Design review of a nanobody against a bacterial response regulator receiver domain

The starting design was a 120-residue nanobody seated across the helices, strands and loops of its target, a bacterial response regulator receiver domain-containing protein. Nothing was measured experimentally; all structures and binding outcomes here are computational predictions.

Target sequence: MAGAPVIHIVDDDASFRTAISRVLKASGYEAAAYESAACFLCDIEKASPGCILLDVRMPALGGLQLQEELAKLQRGWPIIFMTGHGDIPTSVRAIKAGAEDFLTKPVSPYRPYYRHELFGR

Starting nanobody: QVKLQQSGGGLVQPGGSLRLSCAASESISGIYARGWYRQAPGNQRELVATILGRNLINYADSVKGRFTISRDNAKNTVYLQMNNLEPGDTAVYYCNLYPLDDSYREHEYWGQGTQVTVSS

The two are predicted to dock like this:
């Protein structure tokens, strides 16, 4: 049985990164946080191996695109996607592409349109 | 509010086994770990094991190889299988979960505690 995994949190929401890092550390995990997929990719050569907790929707390079880039780099780190409400089609694509798990993130007050844009139409 | 109901525990001889259970009154969406902690008299409560998602597990060094955390999502239940118990494992065992709400505030839920006694 291995010790605590390092969890790499990739999410563009600073408030969420702070909050989830606090909860994970209190639960005995090591956590490193990145504000974008690009920031994570820049640091990946120096990062300790671990699990990636990855927001599906981010500006510029989204979570599914990062998953594809990591496959091209032959980095087989487990990926757990963080999804907002109503990301079912994206979740199906990510599972088919090999994601380890999906977890529902709390809805940020700064992103109300995720809930309505995906399922209210 | 989420309520955590524990079961299991009891008196056992050294080398014996016990299985603890912790059922949540409802399913909780979100990202959080479920955990087991223990507290012996005169000591601080200490982490025993946590599980995030399906298989991201952390164990205290003192229980590695002897204890196994697992979950049954259909029953909203987390388990702690304790094998090769030692007198030093005597404590009250608590389960918890520690989710974020949609304002990113932490909420801390604890079970009622279950006594485990390993006779010397």
């Amino acid at each position: 049985m291995a010790g605590a995994p390092v969890i790499h949190i990739v999410d563009d929401d600073a408030s969420f990164r702070t909050a989830i890092s606090r909860v994970l550390k209190a639960s005995g995990y090591e956590a490193a946080a990145y504000e974008s997929a690009a920031c994570f990719l820049c640091d990946i050569e120096k990062a300790s191996p671990g699990c990636i907790l990855l927001d599906v929707r981010m500006p510029a390079l989204g979570g599914l695109q990062l998953q594809e880039e990591l496959a091209k780099l032959q980095r087989g780190w487990p990926i757990i996607f963080m999804t907002g409400h109503g990301d079912i089609p994206t979740s199906v694509r990510a599972i088919k592409a090999g994601a380890e798990d999906f977890l529902t993130k709390p809805v940020s007050p700064y992103r109300p349109y995720y809930r309505h844009e995906l399922f209210g139409r | 509010q989420v309520k955590l109901q524990q079961s299991g525990g009891g008196l056992v001889q050294p080398g014996g086994s016990l299985r603890l259970s912790c059922a949540a009154s409802e399913s909780i969406s979100g990202i959080y770990a479920r955990g087991w902690y223990r507290q012996a008299p005169g000591n601080q409560r200490e982490l025993v094991a946590t599980i995030l998602g399906r298989n991201l597990i952390n164990y205290a060094d003192s229980v590695k190889g002897r204890f196994t955390i697992s979950r049954d999502n259909a029953k909203n239940t987390v388990y702690l299988q304790m094998n090769n118990l030692e007198p030093g494992d005597t404590a009250v065992y608590y389960c918890n979960l520690y989710p974020l709400d949609d304002s990113y505030r932490e909420h801390e839920y604890w079970g009622q505690g279950t006594q485990v006694t390993v006779s010397s």

Numbering is sequential along each chain and follows no antibody scheme. In the binder's CDR1, Ile31 rested against target Phe16, Ile20, Met82, Leu103 and Lys105. CDR2 set Leu52 and Leu56 against hydrophobic residues around target Tyr29, and its Arg54 formed a salt bridge with target Glu100. CDR3 covered the target helix carrying Phe16, Ala19 and Val23, with binder Glu106 paired to target Arg22.

The first candidate had histidine in place of Gly53, and the model suggested far lower affinity than at the start. This CDR2 glycine had only grazed target Asp101 and Leu103, and the variant could not be placed reliably. A ring may have been too bulky there, or the loop may have needed glycine's backbone freedom.

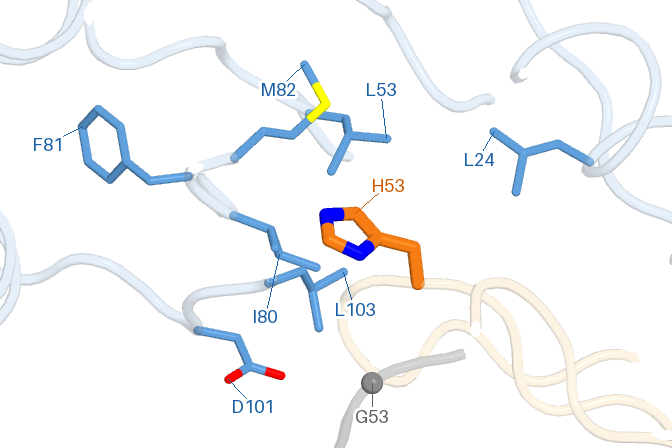
Histidine in place of Gly53, overlaid on the earlier pose near target Ile80, Asp101 and Leu103, with the old residue gray, the new one orange and the target blue. Dashes in these pictures mark polar contacts in a single prediction; the discussion ignores those that don't recur across predictions.

With isoleucine in place of Asn58 and valine in place of Tyr104, the prediction was much looser binding. Binder Asn58 had hydrogen-bonded to the backbone of target Gly28, while Tyr104 in CDR3 had bonded to target Asp13 and lain against Ser15, Phe16 and Pro106. No dependable pose emerged. Neither replacement can form a side-chain hydrogen bond, so either could have been responsible.

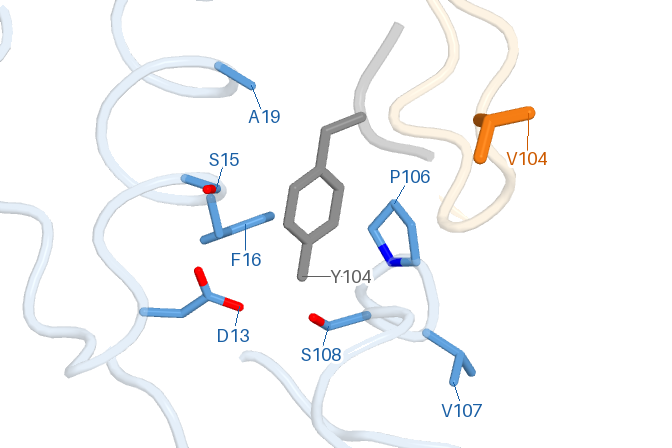
Valine in place of Tyr104, overlaid on the earlier pose beside target Asp13, Phe16 and Pro106.

The candidate with tryptophan in place of Tyr59 and tyrosine in place of Leu100 was computed to be far looser than the running best. Binder position 59 made no lasting contact in either form. Leu100 had nestled against target Ala19, Ile20 and Val23, whereas the tyrosine, in a shifted pose, met target Pro106 and bonded to the Thr104 backbone. Binder Arg54 also lost its backbone bond to target Asp101. The larger, more polar ring may have suited the helix patch poorly.

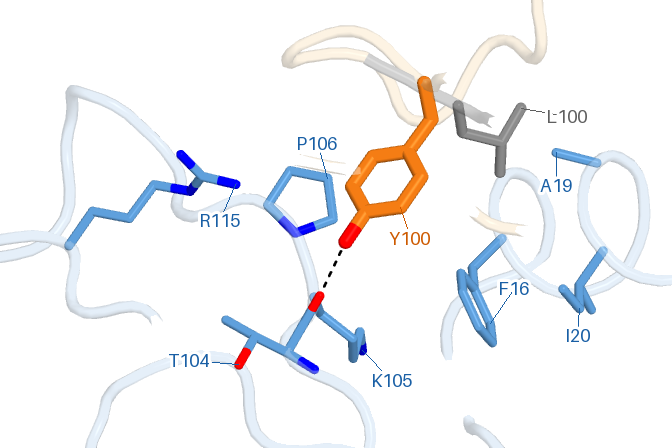
Tyrosine in place of Leu100, with target Ala19, Ile20, Thr104 and Pro106.

Next came glutamine in place of Tyr98 and lysine in place of Asp102, and predicted binding worsened sharply. In CDR3, Tyr98 had covered target Val23 and Ala26, while Asp102 had only brushed the target loop from Pro106 to Pro109. The model found no convincing pose. Lost aromatic cover was a plausible cause, but it could not be separated from the charge reversal.

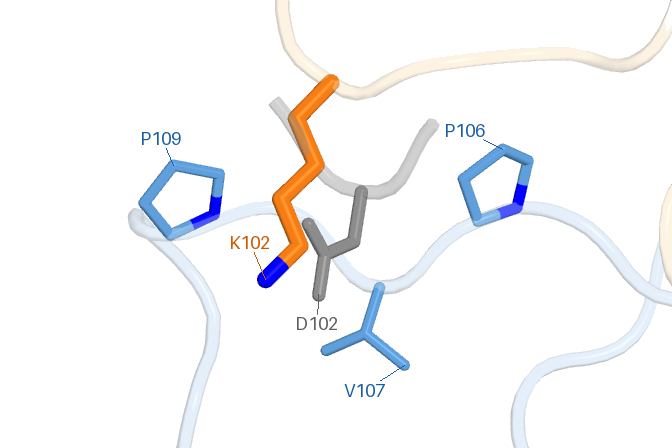
Lysine in place of Asp102, overlaid on the earlier pose near target Pro106, Val107 and Pro109.

For lysine in place of Leu52, the computed binding outlook was strongly negative. The leucine had lain against target Leu24 and Tyr29, with a backbone hydrogen bond to the latter, and the variant had no reliable placement. Burying a charge among these hydrophobic side chains was probably too costly.

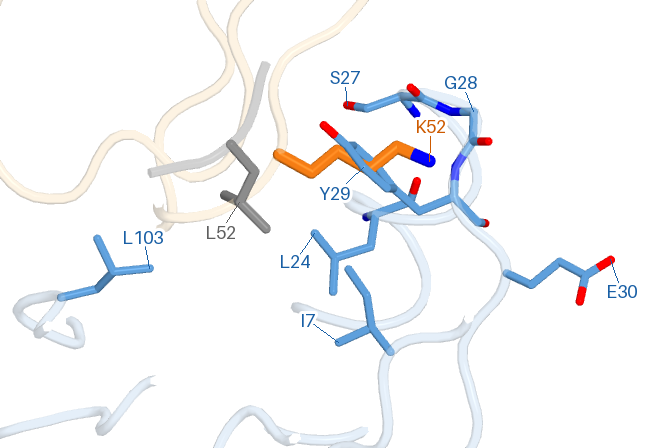
Lysine in place of Leu52, overlaid on the earlier pose among target Ile7, Leu24 and Tyr29.

The model suggested that glycine in place of Thr50 left affinity far lower than before. This CDR2 threonine had touched target Ser27 and Tyr29 and hydrogen-bonded to the Ser27 backbone. No trustworthy pose remained, perhaps because glycine both removed that support and made the binder's backbone more flexible.

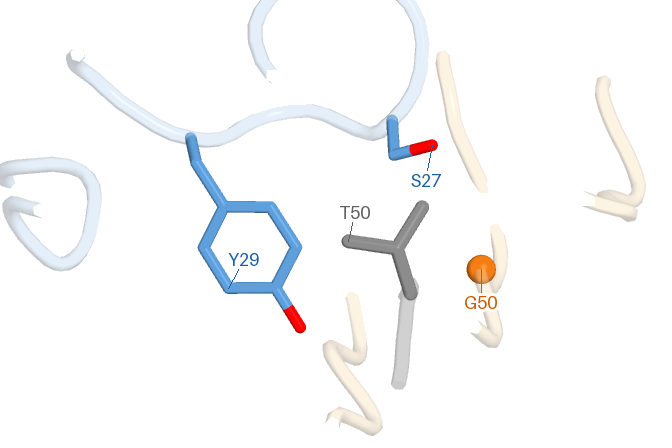
Glycine in place of Thr50, with target Ser27 and Tyr29.

When serine was introduced in place of Arg54 and arginine in place of Tyr104, much looser binding was predicted. Serine could not keep the salt bridge to target Glu100, and arginine brought a flexible, charged chain where a ring had met target Phe16 and Pro106. The pose was uncertain, and the pair alone did not show which edit mattered more.

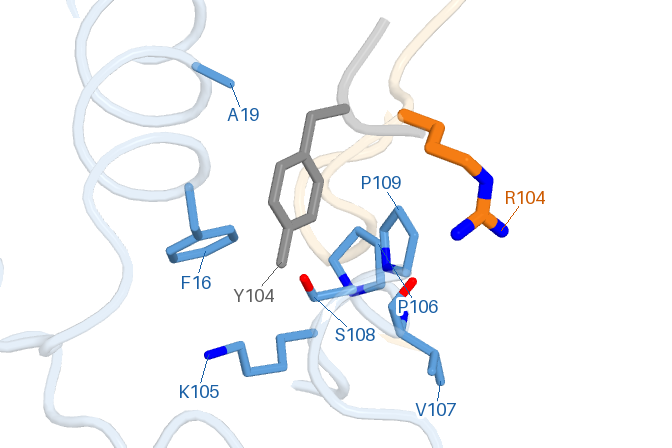
Arginine in place of Tyr104, overlaid on the earlier pose near target Phe16, Lys105 and Pro106.

Phenylalanine in place of Leu56, with threonine in place of Asn58, was modelled as far looser than the running best. Binder Leu56 had fitted among target Ile7, Tyr29, Cys51 and Ile80, and binder Asn58 had bonded to target Gly28. Without a settled pose, crowding by the ring and loss of that bond both remained possible explanations.

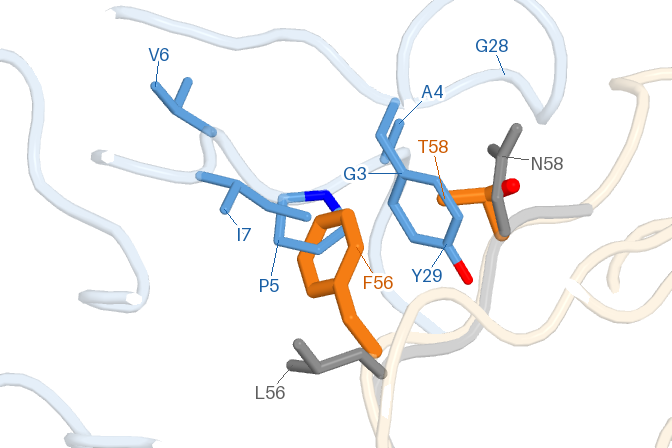
Phenylalanine in place of Leu56 and threonine in place of Asn58, overlaid on the earlier pose near target Pro5, Ile7, Gly28 and Tyr29.

It was then the turn of isoleucine in place of Tyr59 and tyrosine in place of Leu100, and predicted binding worsened. Binder position 59 again made no steady contact. The pose shifted, and Tyr100 left the helix patch for target Phe119 and Arg121, while binder Arg54 lost its hold on target Asp101. The repeated displacement cast suspicion on the tyrosine, although it was never tested alone.

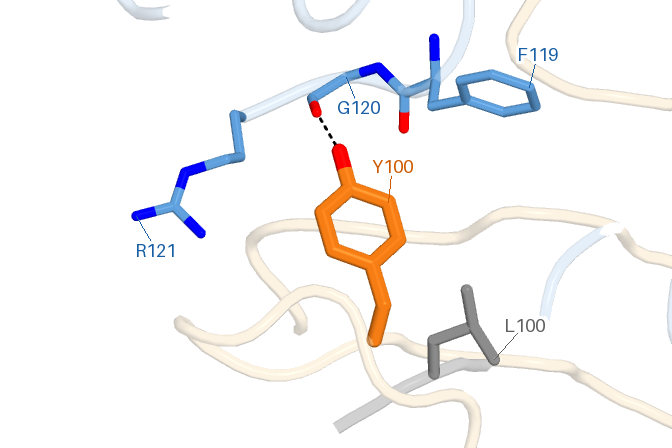
Tyrosine in place of Leu100, with the old binder overlaid on the new pose near target Phe119, Gly120 and Arg121.

For phenylalanine in place of Leu52, the computed binding outlook was positive. The ring kept the leucine's contacts with target Leu24 and Tyr29, though not its backbone bond, and reached target Ile20, Leu53 and Leu103. Binder Tyr32 also joined the interface, while binder Ile31 lost contact with target Leu103. The hollow that had disfavored lysine apparently had room for more hydrophobic bulk. This candidate replaced the starting design as the running best.

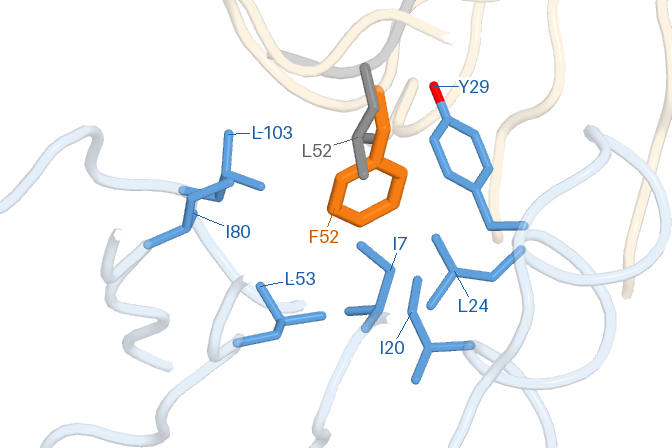
Phenylalanine in place of Leu52, among target Ile20, Leu24, Tyr29, Leu53 and Leu103.

On that background, the model suggested that valine in place of Ala33 and tryptophan in place of Tyr104 raised affinity. Valine settled against target Ser27, which alanine had scarcely reached. Tryptophan kept the hydrogen bond to target Asp13 and the contacts with Ser15, Phe16 and Pro106, adding Lys105 while giving up Ala19, Ser108 and Pro109. Binder Tyr32 lost its new contacts, but Ile31 regained target Leu103 and Phe52 reached target Ile7. Either edit may have improved the fit, and both were carried forward in the running best.

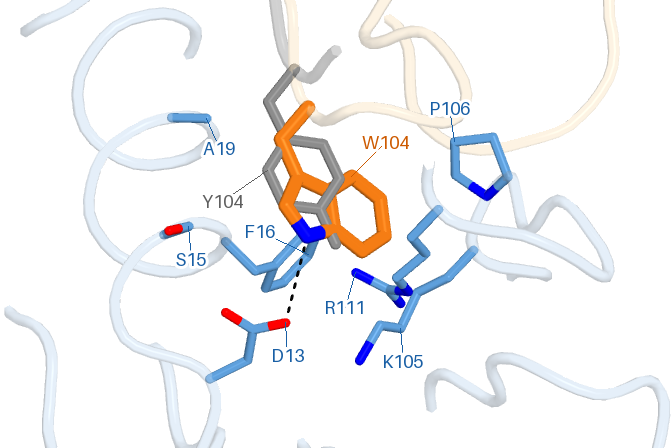
Tryptophan in place of Tyr104, with target Asp13, Ser15, Phe16, Lys105 and Pro106.

With lysine in place of Arg54 and glycine in place of Asn55, predicted binding stayed about steady, and the edits were not kept. The salt bridge and hydrogen bonds to target Glu100 disappeared, while the backbone bond to target Asp101 survived. The links to Glu100 may have been worth little, as is common where water competes for polar groups.

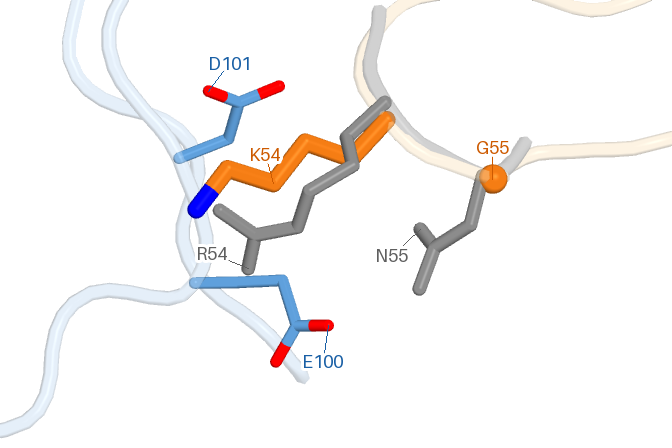
Lysine in place of Arg54 and glycine in place of Asn55, beside target Glu100 and Asp101.

The candidate with phenylalanine in place of Asn55 and isoleucine in place of Leu100 was computed to be roughly on par with the running best, which stood. Phenylalanine traded a hydrogen bond to target Glu100 for packing against Pro78, Ile80 and Glu100. Isoleucine held target Ala19, Ile20 and Val23 but missed Phe16. Both edits may have been neutral, or their effects may have cancelled.

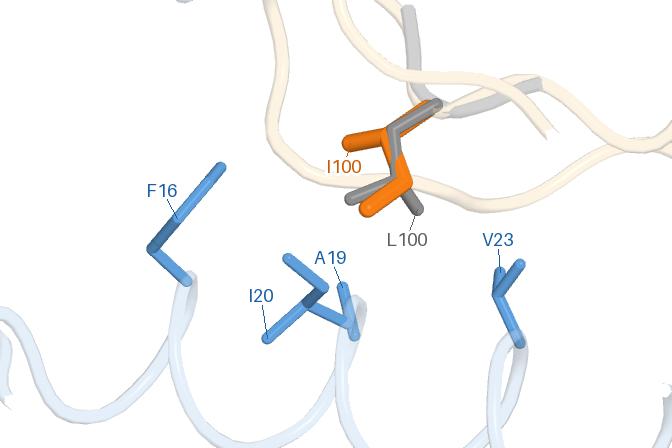
Isoleucine in place of Leu100, with target Phe16, Ala19, Ile20 and Val23.

Methionine in place of Leu100 followed, and predicted binding held about level. It touched target Phe16, Ala19, Ile20 and Val23 just as leucine had, which suggested that a nonpolar chain of similar size was sufficient. Leucine was retained.

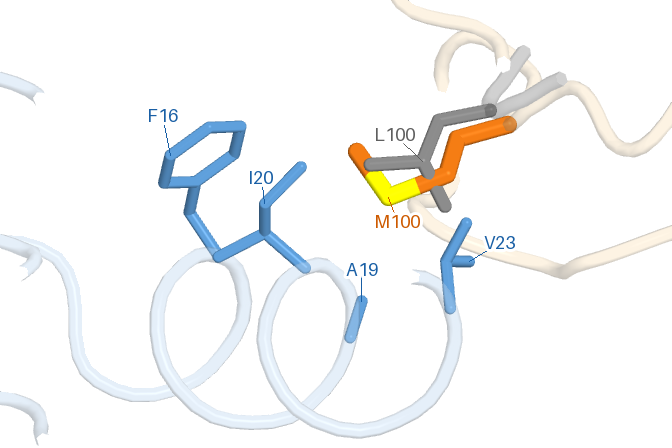
Methionine in place of Leu100, with target Phe16, Ala19, Ile20 and Val23.

For threonine in place of Leu56, the computed binding outlook was roughly neutral, and the running best stood. Threonine kept the backbone bond to target Tyr29 and leaned on that residue, but gave up target Ile7, Cys51 and Ile80. The contacts did not explain why this cost so little.

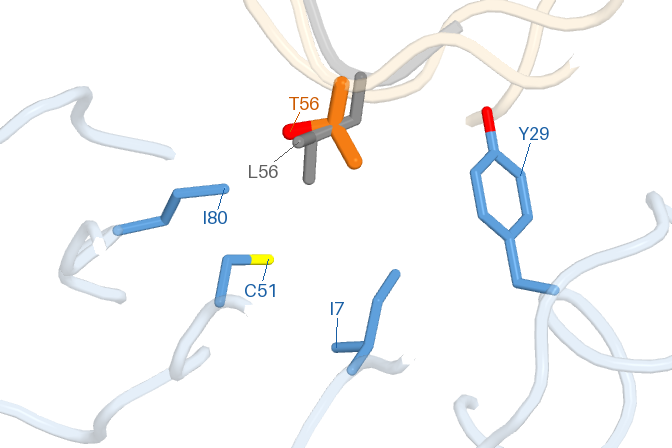
Threonine in place of Leu56, with target Ile7, Tyr29, Cys51 and Ile80.

The model suggested that glutamine in place of Arg54 left affinity about where it was, so arginine stayed. Glutamine lost the links to target Glu100 but preserved the backbone bond and packing with target Asp101. This single edit implied that the salt bridge was dispensable on this background.

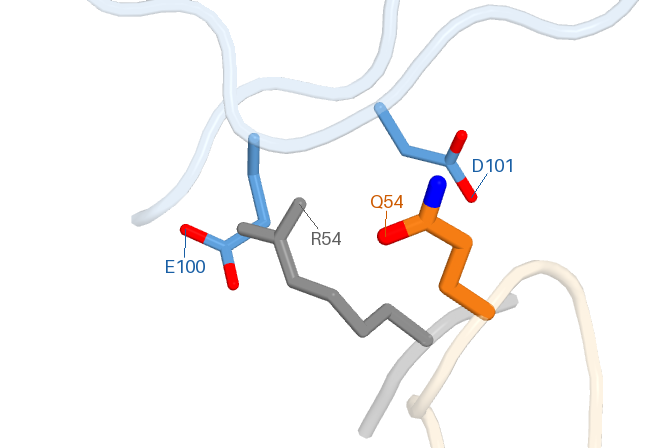
Glutamine in place of Arg54, beside target Glu100 and Asp101.

The best design overall carried valine in place of Ala33, phenylalanine in place of Leu52 and tryptophan in place of Tyr104. It was predicted to bind far better than the start, with moderate confidence in the modelled interface.

Final nanobody: QVKLQQSGGGLVQPGGSLRLSCAASESISGIYVRGWYRQAPGNQRELVATIFGRNLINYADSVKGRFTISRDNAKNTVYLQMNNLEPGDTAVYYCNLYPLDDSWREHEYWGQGTQVTVSS

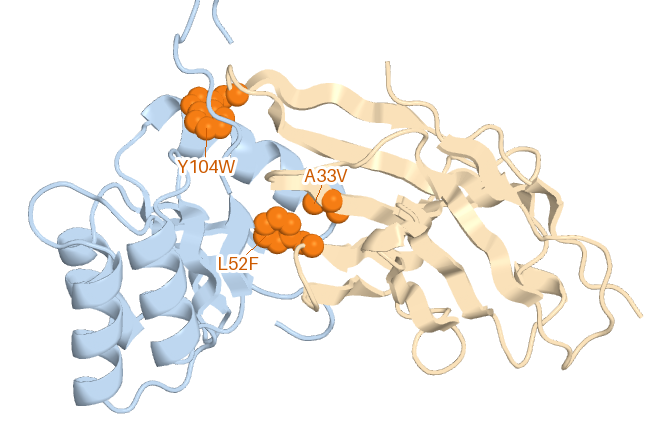
The whole final complex, with the target pale blue, the binder pale orange and the side chains that differ from the start as orange spheres.

The predictions favored a binder that covered this target's hydrophobic face closely. The clearest preference was for phenylalanine at binder position 52, against target Leu24, Tyr29, Leu53 and Leu103. At binder position 104, an aromatic ring able to donate a hydrogen bond to target Asp13 appeared suitable, although tryptophan's gain was seen only together with Val33. Binder position 100 accepted leucine, methionine or, in a paired edit, isoleucine against the target helix. The predictions also supported keeping binder Thr50 and Gly53 and, less certainly because they changed only in pairs, Asn58 and Tyr98.

On the improved background, binder positions 54 and 55 tolerated losing their polar bonds to target Glu100, and position 56 tolerated a smaller side chain, with the backbone bonds to target Asp101 and Tyr29 intact. The binder edits most clearly disfavored were lysine at 52, histidine at 53 and glycine at 50. Paired edits also counselled against tyrosine at 100, phenylalanine at 56 and removing the ring at 104.